# Side-chain swaps in a nanobody against CopZ

The starting design is a 125-residue nanobody (VHH) with no reliably predicted way of sitting on its target, the copper chaperone CopZ from Bacillota. Every structure and outcome here is computed, and none has been tested by experiment.

Target sequence: MEKIVIPVEGMSCGHCKNAVEKAVRALPGVTQAEVDLAAKTLTAEFDSNRTSLTKIKAAIEEEGYTPLP

Starting design: QVQLVESGGGLVQAGGSLRLSCAASGSISRILYTGWYRQAPGKQRELVAAITSDGTTDYADSVKGRFTISRGNAKNTVYLQMNSLSVEDTAVYYCAASYTLVYSSGLPILPMHYWGQGTQVTVSS

Computed backbone of the complex, before any changes:
Amino acid sequence: MEKIVIPVEGMSCGHCKNAVEKAVRALPGVTQAEVDLAAKTLTAEFDSNRTSLTKIKAAIEEEGYTPLP
Amino acid sequence: QVQLVESGGGLVQAGGSLRLSCAASGSISRILYTGWYRQAPGKQRELVAAITSDGTTDYADSVKGRFTISRGNAKNTVYLQMNSLSVEDTAVYYCAASYTLVYSSGLPILPMHYWGQGTQVTVSS
Repeated sequence: MEKIVIPVEGMSCGHCKNAVEKAVRALPGVTQAEVDLAAKTLTAEFDSNRTSLTKIKAAIEEEGYTPLP
Repeated sequence: QVQLVESGGGLVQAGGSLRLSCAASGSISRILYTGWYRQAPGKQRELVAAITSDGTTDYADSVKGRFTISRGNAKNTVYLQMNSLSVEDTAVYYCAASYTLVYSSGLPILPMHYWGQGTQVTVSS
């Protein structure tokens, strides 16, 4: 199990938080996903055998937001 | 973009001390992780010490008790205080930084995105 904290640009409202959390939680192997709107971060826990940082960043991008590199 | 510039390296006798500095510039407000790595001739680069944005520190076993990582008041500079140096500490020391924290089994294992050019530390007997 791995834990990540990713800064994400473009998240400004509660709908943004819900959309990102839902998209990331839908990935196989993600056990937690929580957006902090004040910090503009996503915190996620996941099984690295089933998903990856790259796939999590891609899910954020699909929702229209920009994870920092 | 982030630029990292190391300073403070040099030649020192065994038992001596050095203080390395890493000055960061650019888009640094969102950096969550800064670390010092070193590479000795013929060896792979290894993590020496790391500090997170919340002030949590971690150290390689080989330097615990001798090296201290710290952050300057302005958050744009990270220091490595190296005490009780031995010839085995001779290496090029690199500063590295990342926006993302990644943990595996409780230790940060990161592909670091930004690297400095390195500063030589040479310990003579």

Residues are numbered sequentially along each chain, without an antibody numbering scheme. All swaps are in the binder, and each trial is compared with the baseline, the best design so far.

## Trial 1: p.Val102Tyr/p.Tyr103Phe/p.Leu107Arg

These CDR3 residues have no assignable contacts at the start. What happens when position 102 gains an aromatic ring, 103 loses a hydroxyl and 107 becomes charged?

Result: Predicted binding is stronger, and all three swaps enter the baseline. The binder now takes a defined position, with Tyr102 against target Glu2, Ile4, Phe46 and Leu53, and Phe103 hydrogen-bonded backbone to backbone with target Lys3. Arg107 finds no lasting partner. The Tyr102 ring plausibly anchors the loop, though no swap is tested alone here.

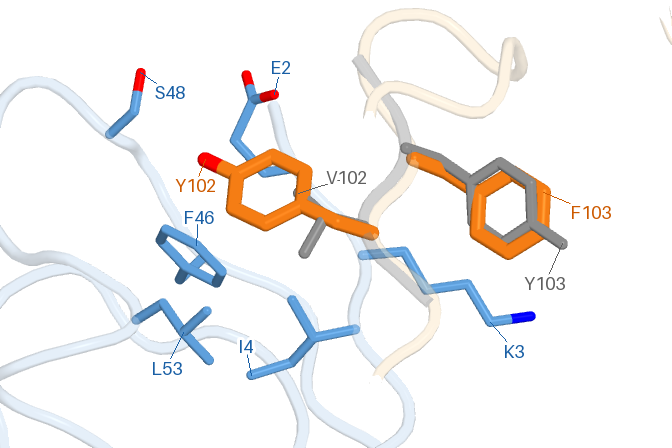
The swaps p.Val102Tyr/p.Tyr103Phe near target Glu2, Lys3, Ile4, Phe46 and Leu53, with old side chains gray, new ones orange and target residues blue. Throughout, dashed lines are the polar contacts of just the one model drawn; the text counts only contacts that most of the models share.

## Trial 2: p.Arg30Ser/p.Phe103Tyr/p.Arg107Leu

In CDR1, Arg30 rests on target Pro7 and Leu68, forms a salt bridge with Glu9 and hydrogen-bonds to the backbone of Ala39 and Lys40. Binder Phe103 bonds to target Lys3, while Arg107 is unengaged. What if 30 becomes serine and the other two revert?

Result: The predicted effect is strongly negative, and the baseline stays. The binder can no longer be placed with confidence. Serine is probably too short to replace arginine's bonds, but the three effects cannot be separated.

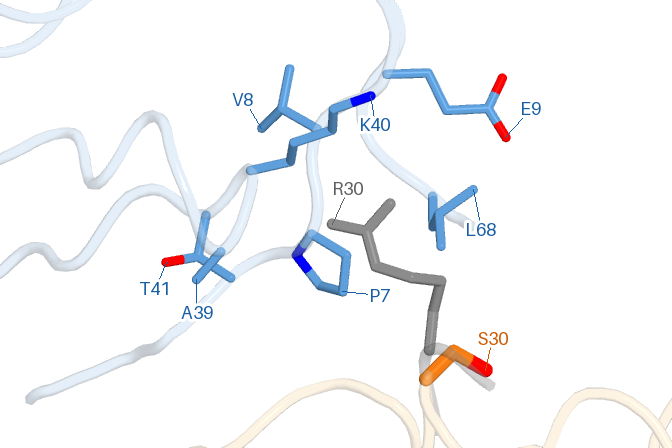
The swap p.Arg30Ser beside target Pro7, Glu9, Ala39, Lys40 and Leu68.

## Trial 3: p.Phe103Gln

Phe103 holds target Lys3 only through its backbone. How does a flexible, polar glutamine fare here?

Result: The swap is computed to be highly unfavorable and is dropped. No dependable pose remains. The contacts do not explain this, since glutamine has the same backbone; perhaps the ring helps shape CDR3.

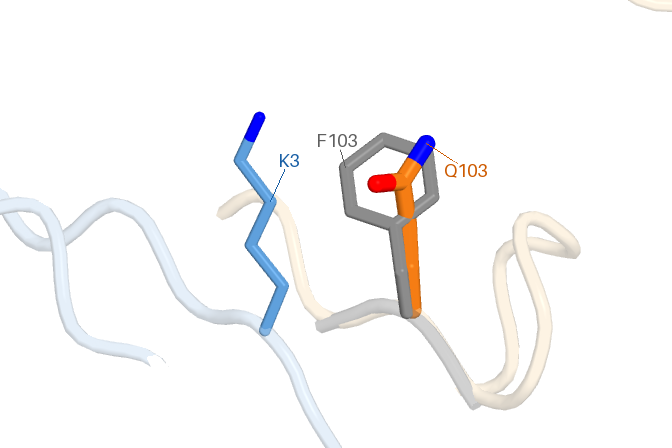
The swap p.Phe103Gln beside target Lys3.

## Trial 4: p.Met112Asp

Met112, late in CDR3, makes no consistent contact with CopZ. What does a short, acidic side chain do in its place?

Result: Predicted binding is much stronger, and Asp112 joins the baseline. It forms a salt bridge with Lys57 on a target helix. Binder Pro111 also settles against target Leu53, while binder His113 leaves target Pro69. The likely gain is a charge pairing that neutral methionine cannot offer.

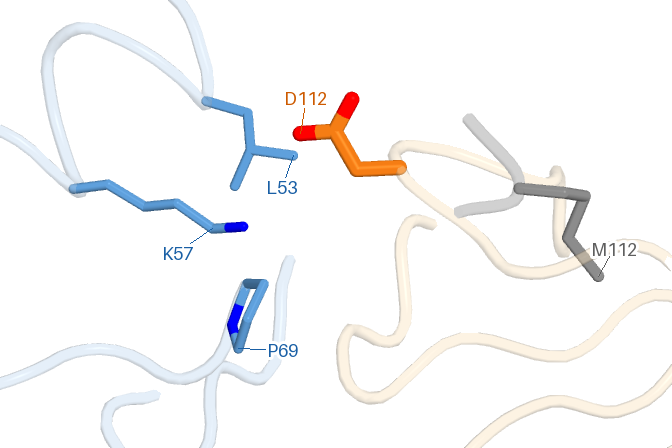
The swap p.Met112Asp near target Leu53, Lys57 and Pro69, with the old binder laid onto the new pose.

## Trial 5: p.Pro111Leu

Pro111 in CDR3 now lies against the target's helical Leu53. What follows from a larger, more flexible leucine?

Result: The predicted effect is negative, so the baseline is unchanged. Leu111 only grazes target Leu53, and binder Tyr102 loses its contact with that residue, although Phe103 gains packing against target Lys3. The extra bulk may shift how the loop sits.

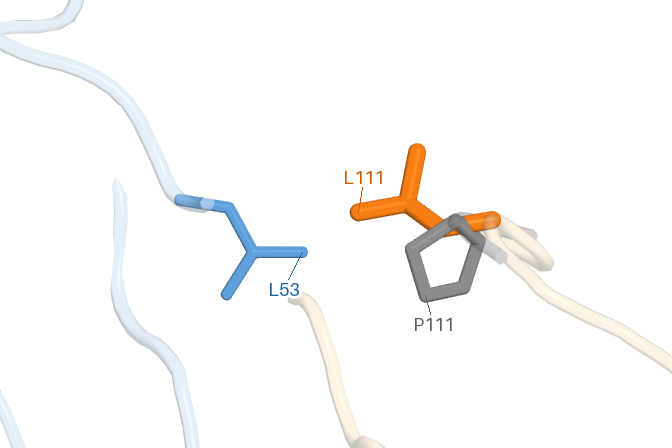
The swap p.Pro111Leu beside target Leu53.

## Trial 6: p.Pro111Ala

What if the same Pro111, resting on target Leu53, becomes a small alanine?

Result: The swap is computed to be favorable, and Ala111 is carried forward. Like leucine, it hardly reaches target Leu53, so direct contact does not explain the gain. A small residue free of proline's backbone constraint may let the loop settle without crowding.

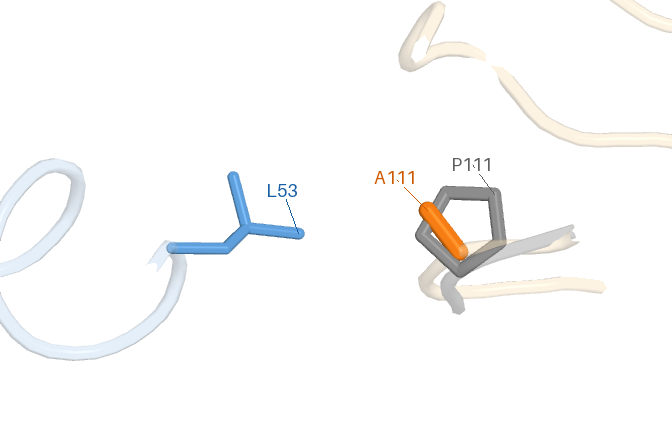
The swap p.Pro111Ala beside target Leu53.

## Trial 7: p.Arg30Ile

Arg30 combines packing against target Pro7 and Leu68 with polar bonds to Glu9, Ala39 and Lys40. How does a purely hydrophobic isoleucine compare?

Result: Predicted binding is much weaker, and arginine stays. Ile30 keeps only the contact with target Leu68. The probable cause is that its side chain can neither pair with an acid nor donate hydrogen bonds.

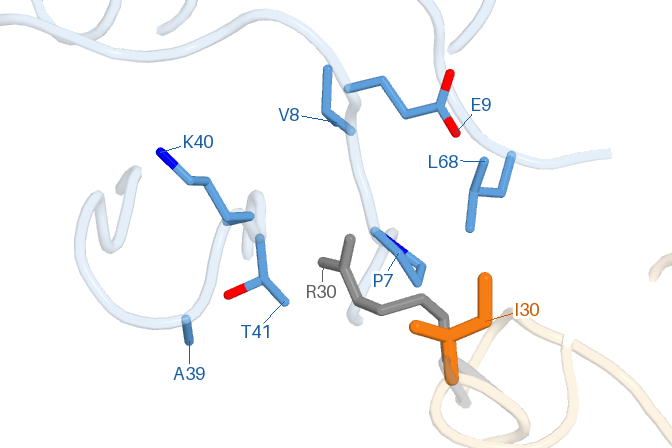
The swap p.Arg30Ile among target Pro7, Glu9, Ala39, Lys40 and Leu68.

## Trial 8: p.Tyr99Ile/p.Tyr102Val/p.Ser104Tyr

In CDR3, Tyr99 lies on target Pro7, Leu68 and Pro69, and Tyr102 covers target Glu2, Ile4, Phe46 and Leu53. Tyr102 and Ser104 both hydrogen-bond to that Glu2. What comes of replacing both rings with branched side chains and adding a ring at 104?

Result: Together the swaps have a strongly negative predicted effect, and none is kept. The binder's placement becomes uncertain. Losing two broad packing surfaces is a plausible cause, though crowding at 104 could also contribute.

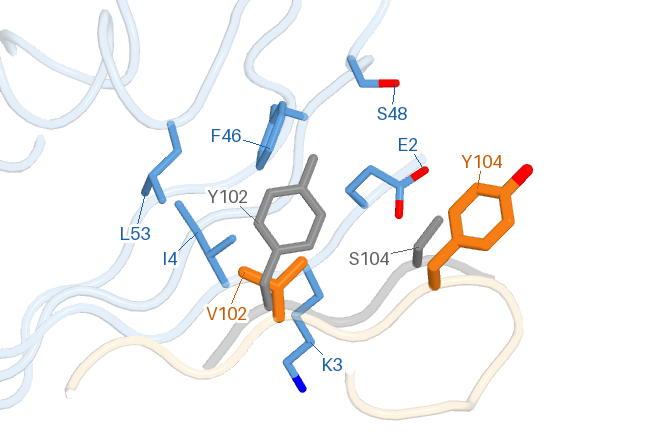
The swaps p.Tyr102Val/p.Ser104Tyr near target Glu2, Ile4, Phe46 and Leu53.

## Trial 9: p.Leu101Val

Leu101 in CDR3 meets Val5 on a target strand through both a backbone hydrogen bond and side-chain packing. What changes with valine, one carbon smaller?

Result: This is computed to be highly unfavorable, so leucine remains. Val101 keeps the backbone bond but loses the packing, and binder Tyr102 loses its hydrogen bond to target Glu2. Binder Phe103 and Asp112 gain contacts with target Lys3 and Pro69, respectively, without compensating. Valine seems too short for this site.

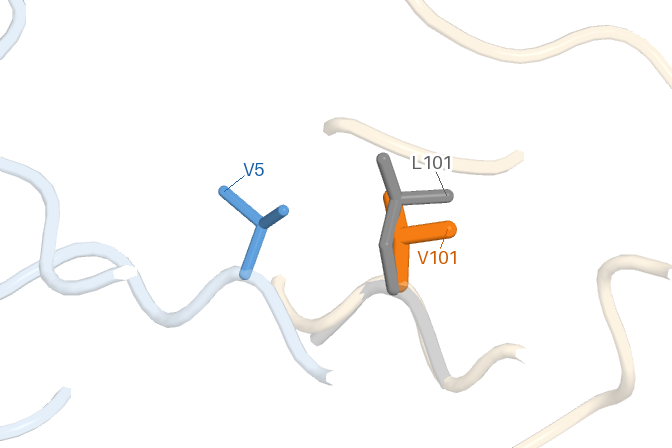
The swap p.Leu101Val beside target Val5.

## Trial 10: p.Tyr102Ile

Tyr102 spans target Glu2, Ile4, Phe46 and Leu53, and hydrogen-bonds to the glutamate. How does isoleucine suit this largely hydrophobic patch?

Result: Predicted binding is far weaker, and the baseline keeps tyrosine. Ile102 touches only target Ile4, and binder Ser104 also loses its bond to target Glu2. The patch appears to need the reach of a ring, and perhaps its hydroxyl, beyond hydrophobicity alone.

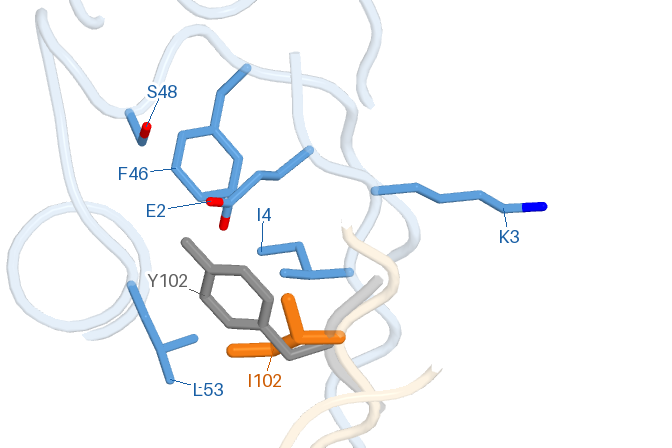
The swap p.Tyr102Ile near target Glu2, Ile4, Phe46 and Leu53.

## Trial 11: p.Arg30Ser/p.Tyr102Ile/p.Phe103Tyr

Arg30 engages the area around target Glu9, Tyr102 the patch around target Ile4, and Phe103 the backbone of target Lys3. What if the first two shrink while the third gains a hydroxyl?

Result: The combination is computed to be very unfavorable and is set aside. Ser30 touches only target Pro7, Ile102 touches only target Ile4, and Ser104 lets go of target Glu2. Tyr103 keeps its backbone bond and adds packing against target Lys3. The losses at 30 and 102 probably outweigh that addition.

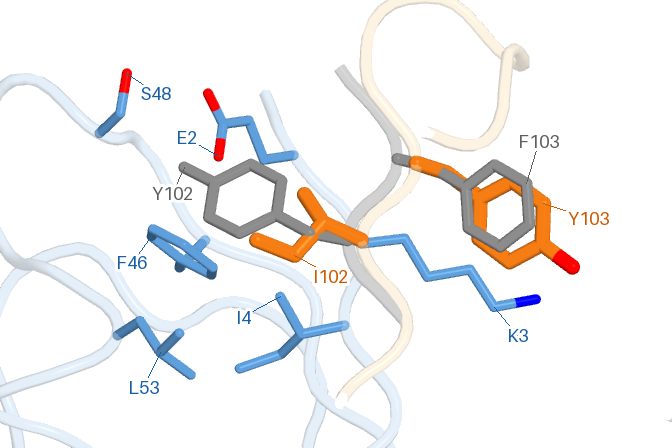
The swaps p.Tyr102Ile/p.Phe103Tyr near target Glu2, Lys3, Ile4, Phe46 and Leu53.

## Trial 12: p.Leu101Trp

Leu101 sits against target Val5 while their backbones pair. What does a large tryptophan ring do there?

Result: The predicted effect is sharply negative, leaving the baseline as it is. No clear binding arrangement emerges. Since smaller valine also does poorly, the site may accept only a narrow range of sizes.

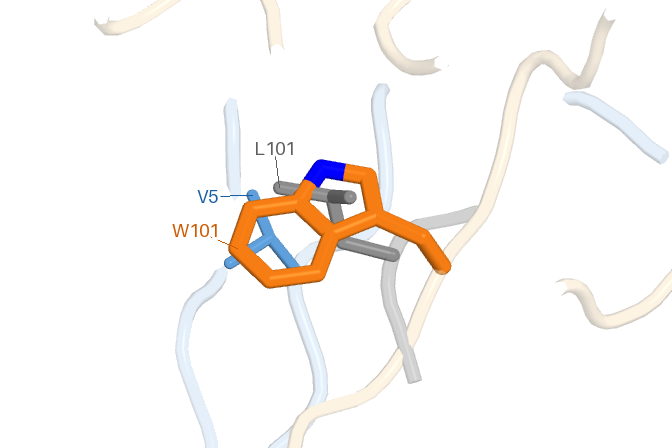
The swap p.Leu101Trp beside target Val5.

## Trial 13: p.Asp112Trp

Asp112 forms the salt bridge with target Lys57. How does a broad aromatic surface compare with that charge?

Result: Much weaker binding is predicted, and aspartate is retained. The binder has no trustworthy position on CopZ. Tryptophan, like methionine, is bulky and uncharged, which suggests that this spot favors a compact partner for the lysine's charge.

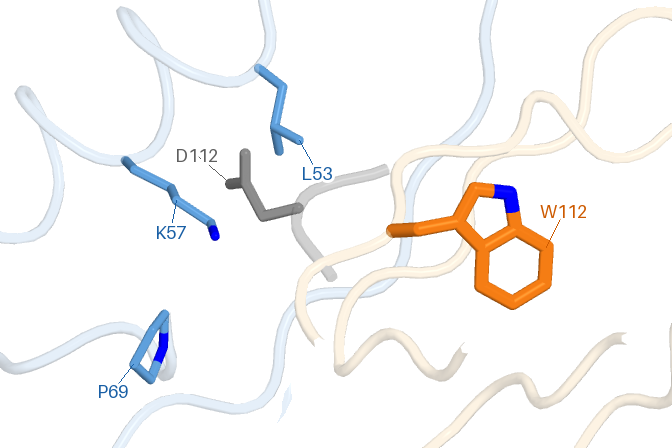
The swap p.Asp112Trp near target Leu53, Lys57 and Pro69, with the variant laid onto the earlier design's pose.

## Trial 14: p.Leu101Phe

What if Leu101, with its packing and backbone bond to target Val5, becomes phenylalanine, a smaller aromatic than tryptophan?

Result: The swap is computed to be highly unfavorable and is not adopted. The pose is again unresolved. A rigid ring may keep the two backbones from pairing where leucine allows it.

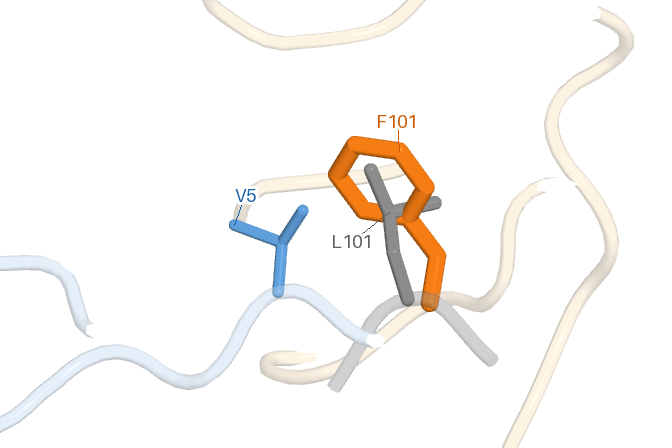
The swap p.Leu101Phe beside target Val5.

## Trial 15: p.Arg30Val

Arg30 lies on target Pro7 and Leu68 and bonds to Glu9, Ala39 and Lys40. How does a compact valine fare?

Result: Predicted binding is weaker, so the baseline holds. Val30 keeps both packing contacts but none of the polar bonds. Retaining target Pro7 may explain why it costs less than isoleucine, while the missing bonds probably leave it behind arginine.

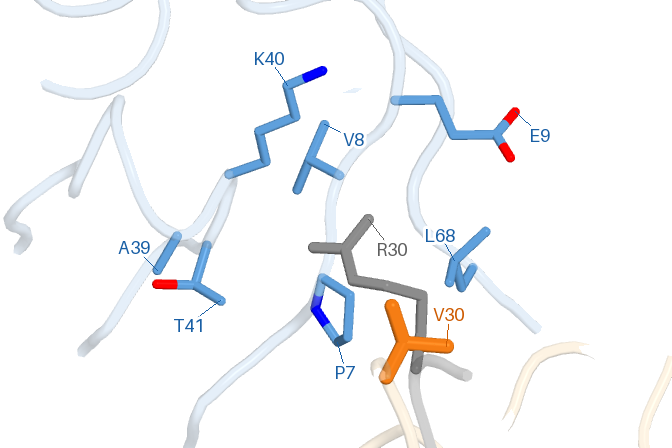
The swap p.Arg30Val among target Pro7, Glu9, Ala39, Lys40 and Leu68.

## Trial 16: p.Leu32Ile

Leu32 in CDR1 touches target Val5 and Pro7. What happens with isoleucine, which is the same size but branches nearer the backbone?

Result: The predicted effect is strongly negative, and leucine stays. Ile32 keeps target Val5 but loses Pro7, suggesting that leucine's shape is what lets it span both.

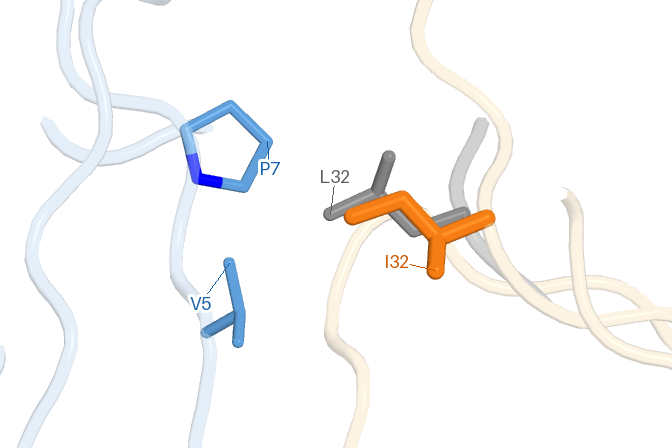
The swap p.Leu32Ile beside target Val5 and Pro7.

## The final design: p.Val102Tyr/p.Tyr103Phe/p.Leu107Arg/p.Pro111Ala/p.Met112Asp

The best of the series is the design from trial 6. Its interface is confidently modelled, and its predicted binding is much stronger than that of the start.

Final sequence: QVQLVESGGGLVQAGGSLRLSCAASGSISRILYTGWYRQAPGKQRELVAAITSDGTTDYADSVKGRFTISRGNAKNTVYLQMNSLSVEDTAVYYCAASYTLYFSSGRPILADHYWGQGTQVTVSS

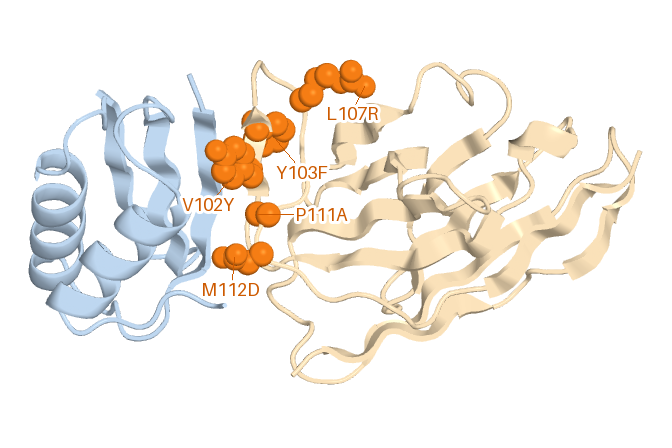
The whole final complex, with the target pale blue, the binder pale orange and side chains that differ from the start as orange spheres.

## What CopZ wants from a binder

The predictions favor a CDR3 that pairs with the target's first strand, through backbone bonds from binder 101 and 103 to target Val5 and Lys3. They prefer leucine at 101 and phenylalanine over glutamine at 103. Between these, tyrosine at 102 covers target Ile4, Phe46 and Leu53 and joins binder Ser104 in bonding to target Glu2.

Complementary charges flank this core: arginine at binder 30 for target Glu9 and the nearby backbone, and aspartate at binder 112 for target Lys57. Leucine is favored at binder 32 and alanine at 111. Binder Tyr99 adds packing against target Pro7, Leu68 and Pro69, and binder Thr100 against target Leu53, though neither is tested alone.

In the binder, the predictions argue against uncharged replacements at 30 or 112, valine or aromatic rings at 101, isoleucine at 32 or 102, and leucine's bulk at 111.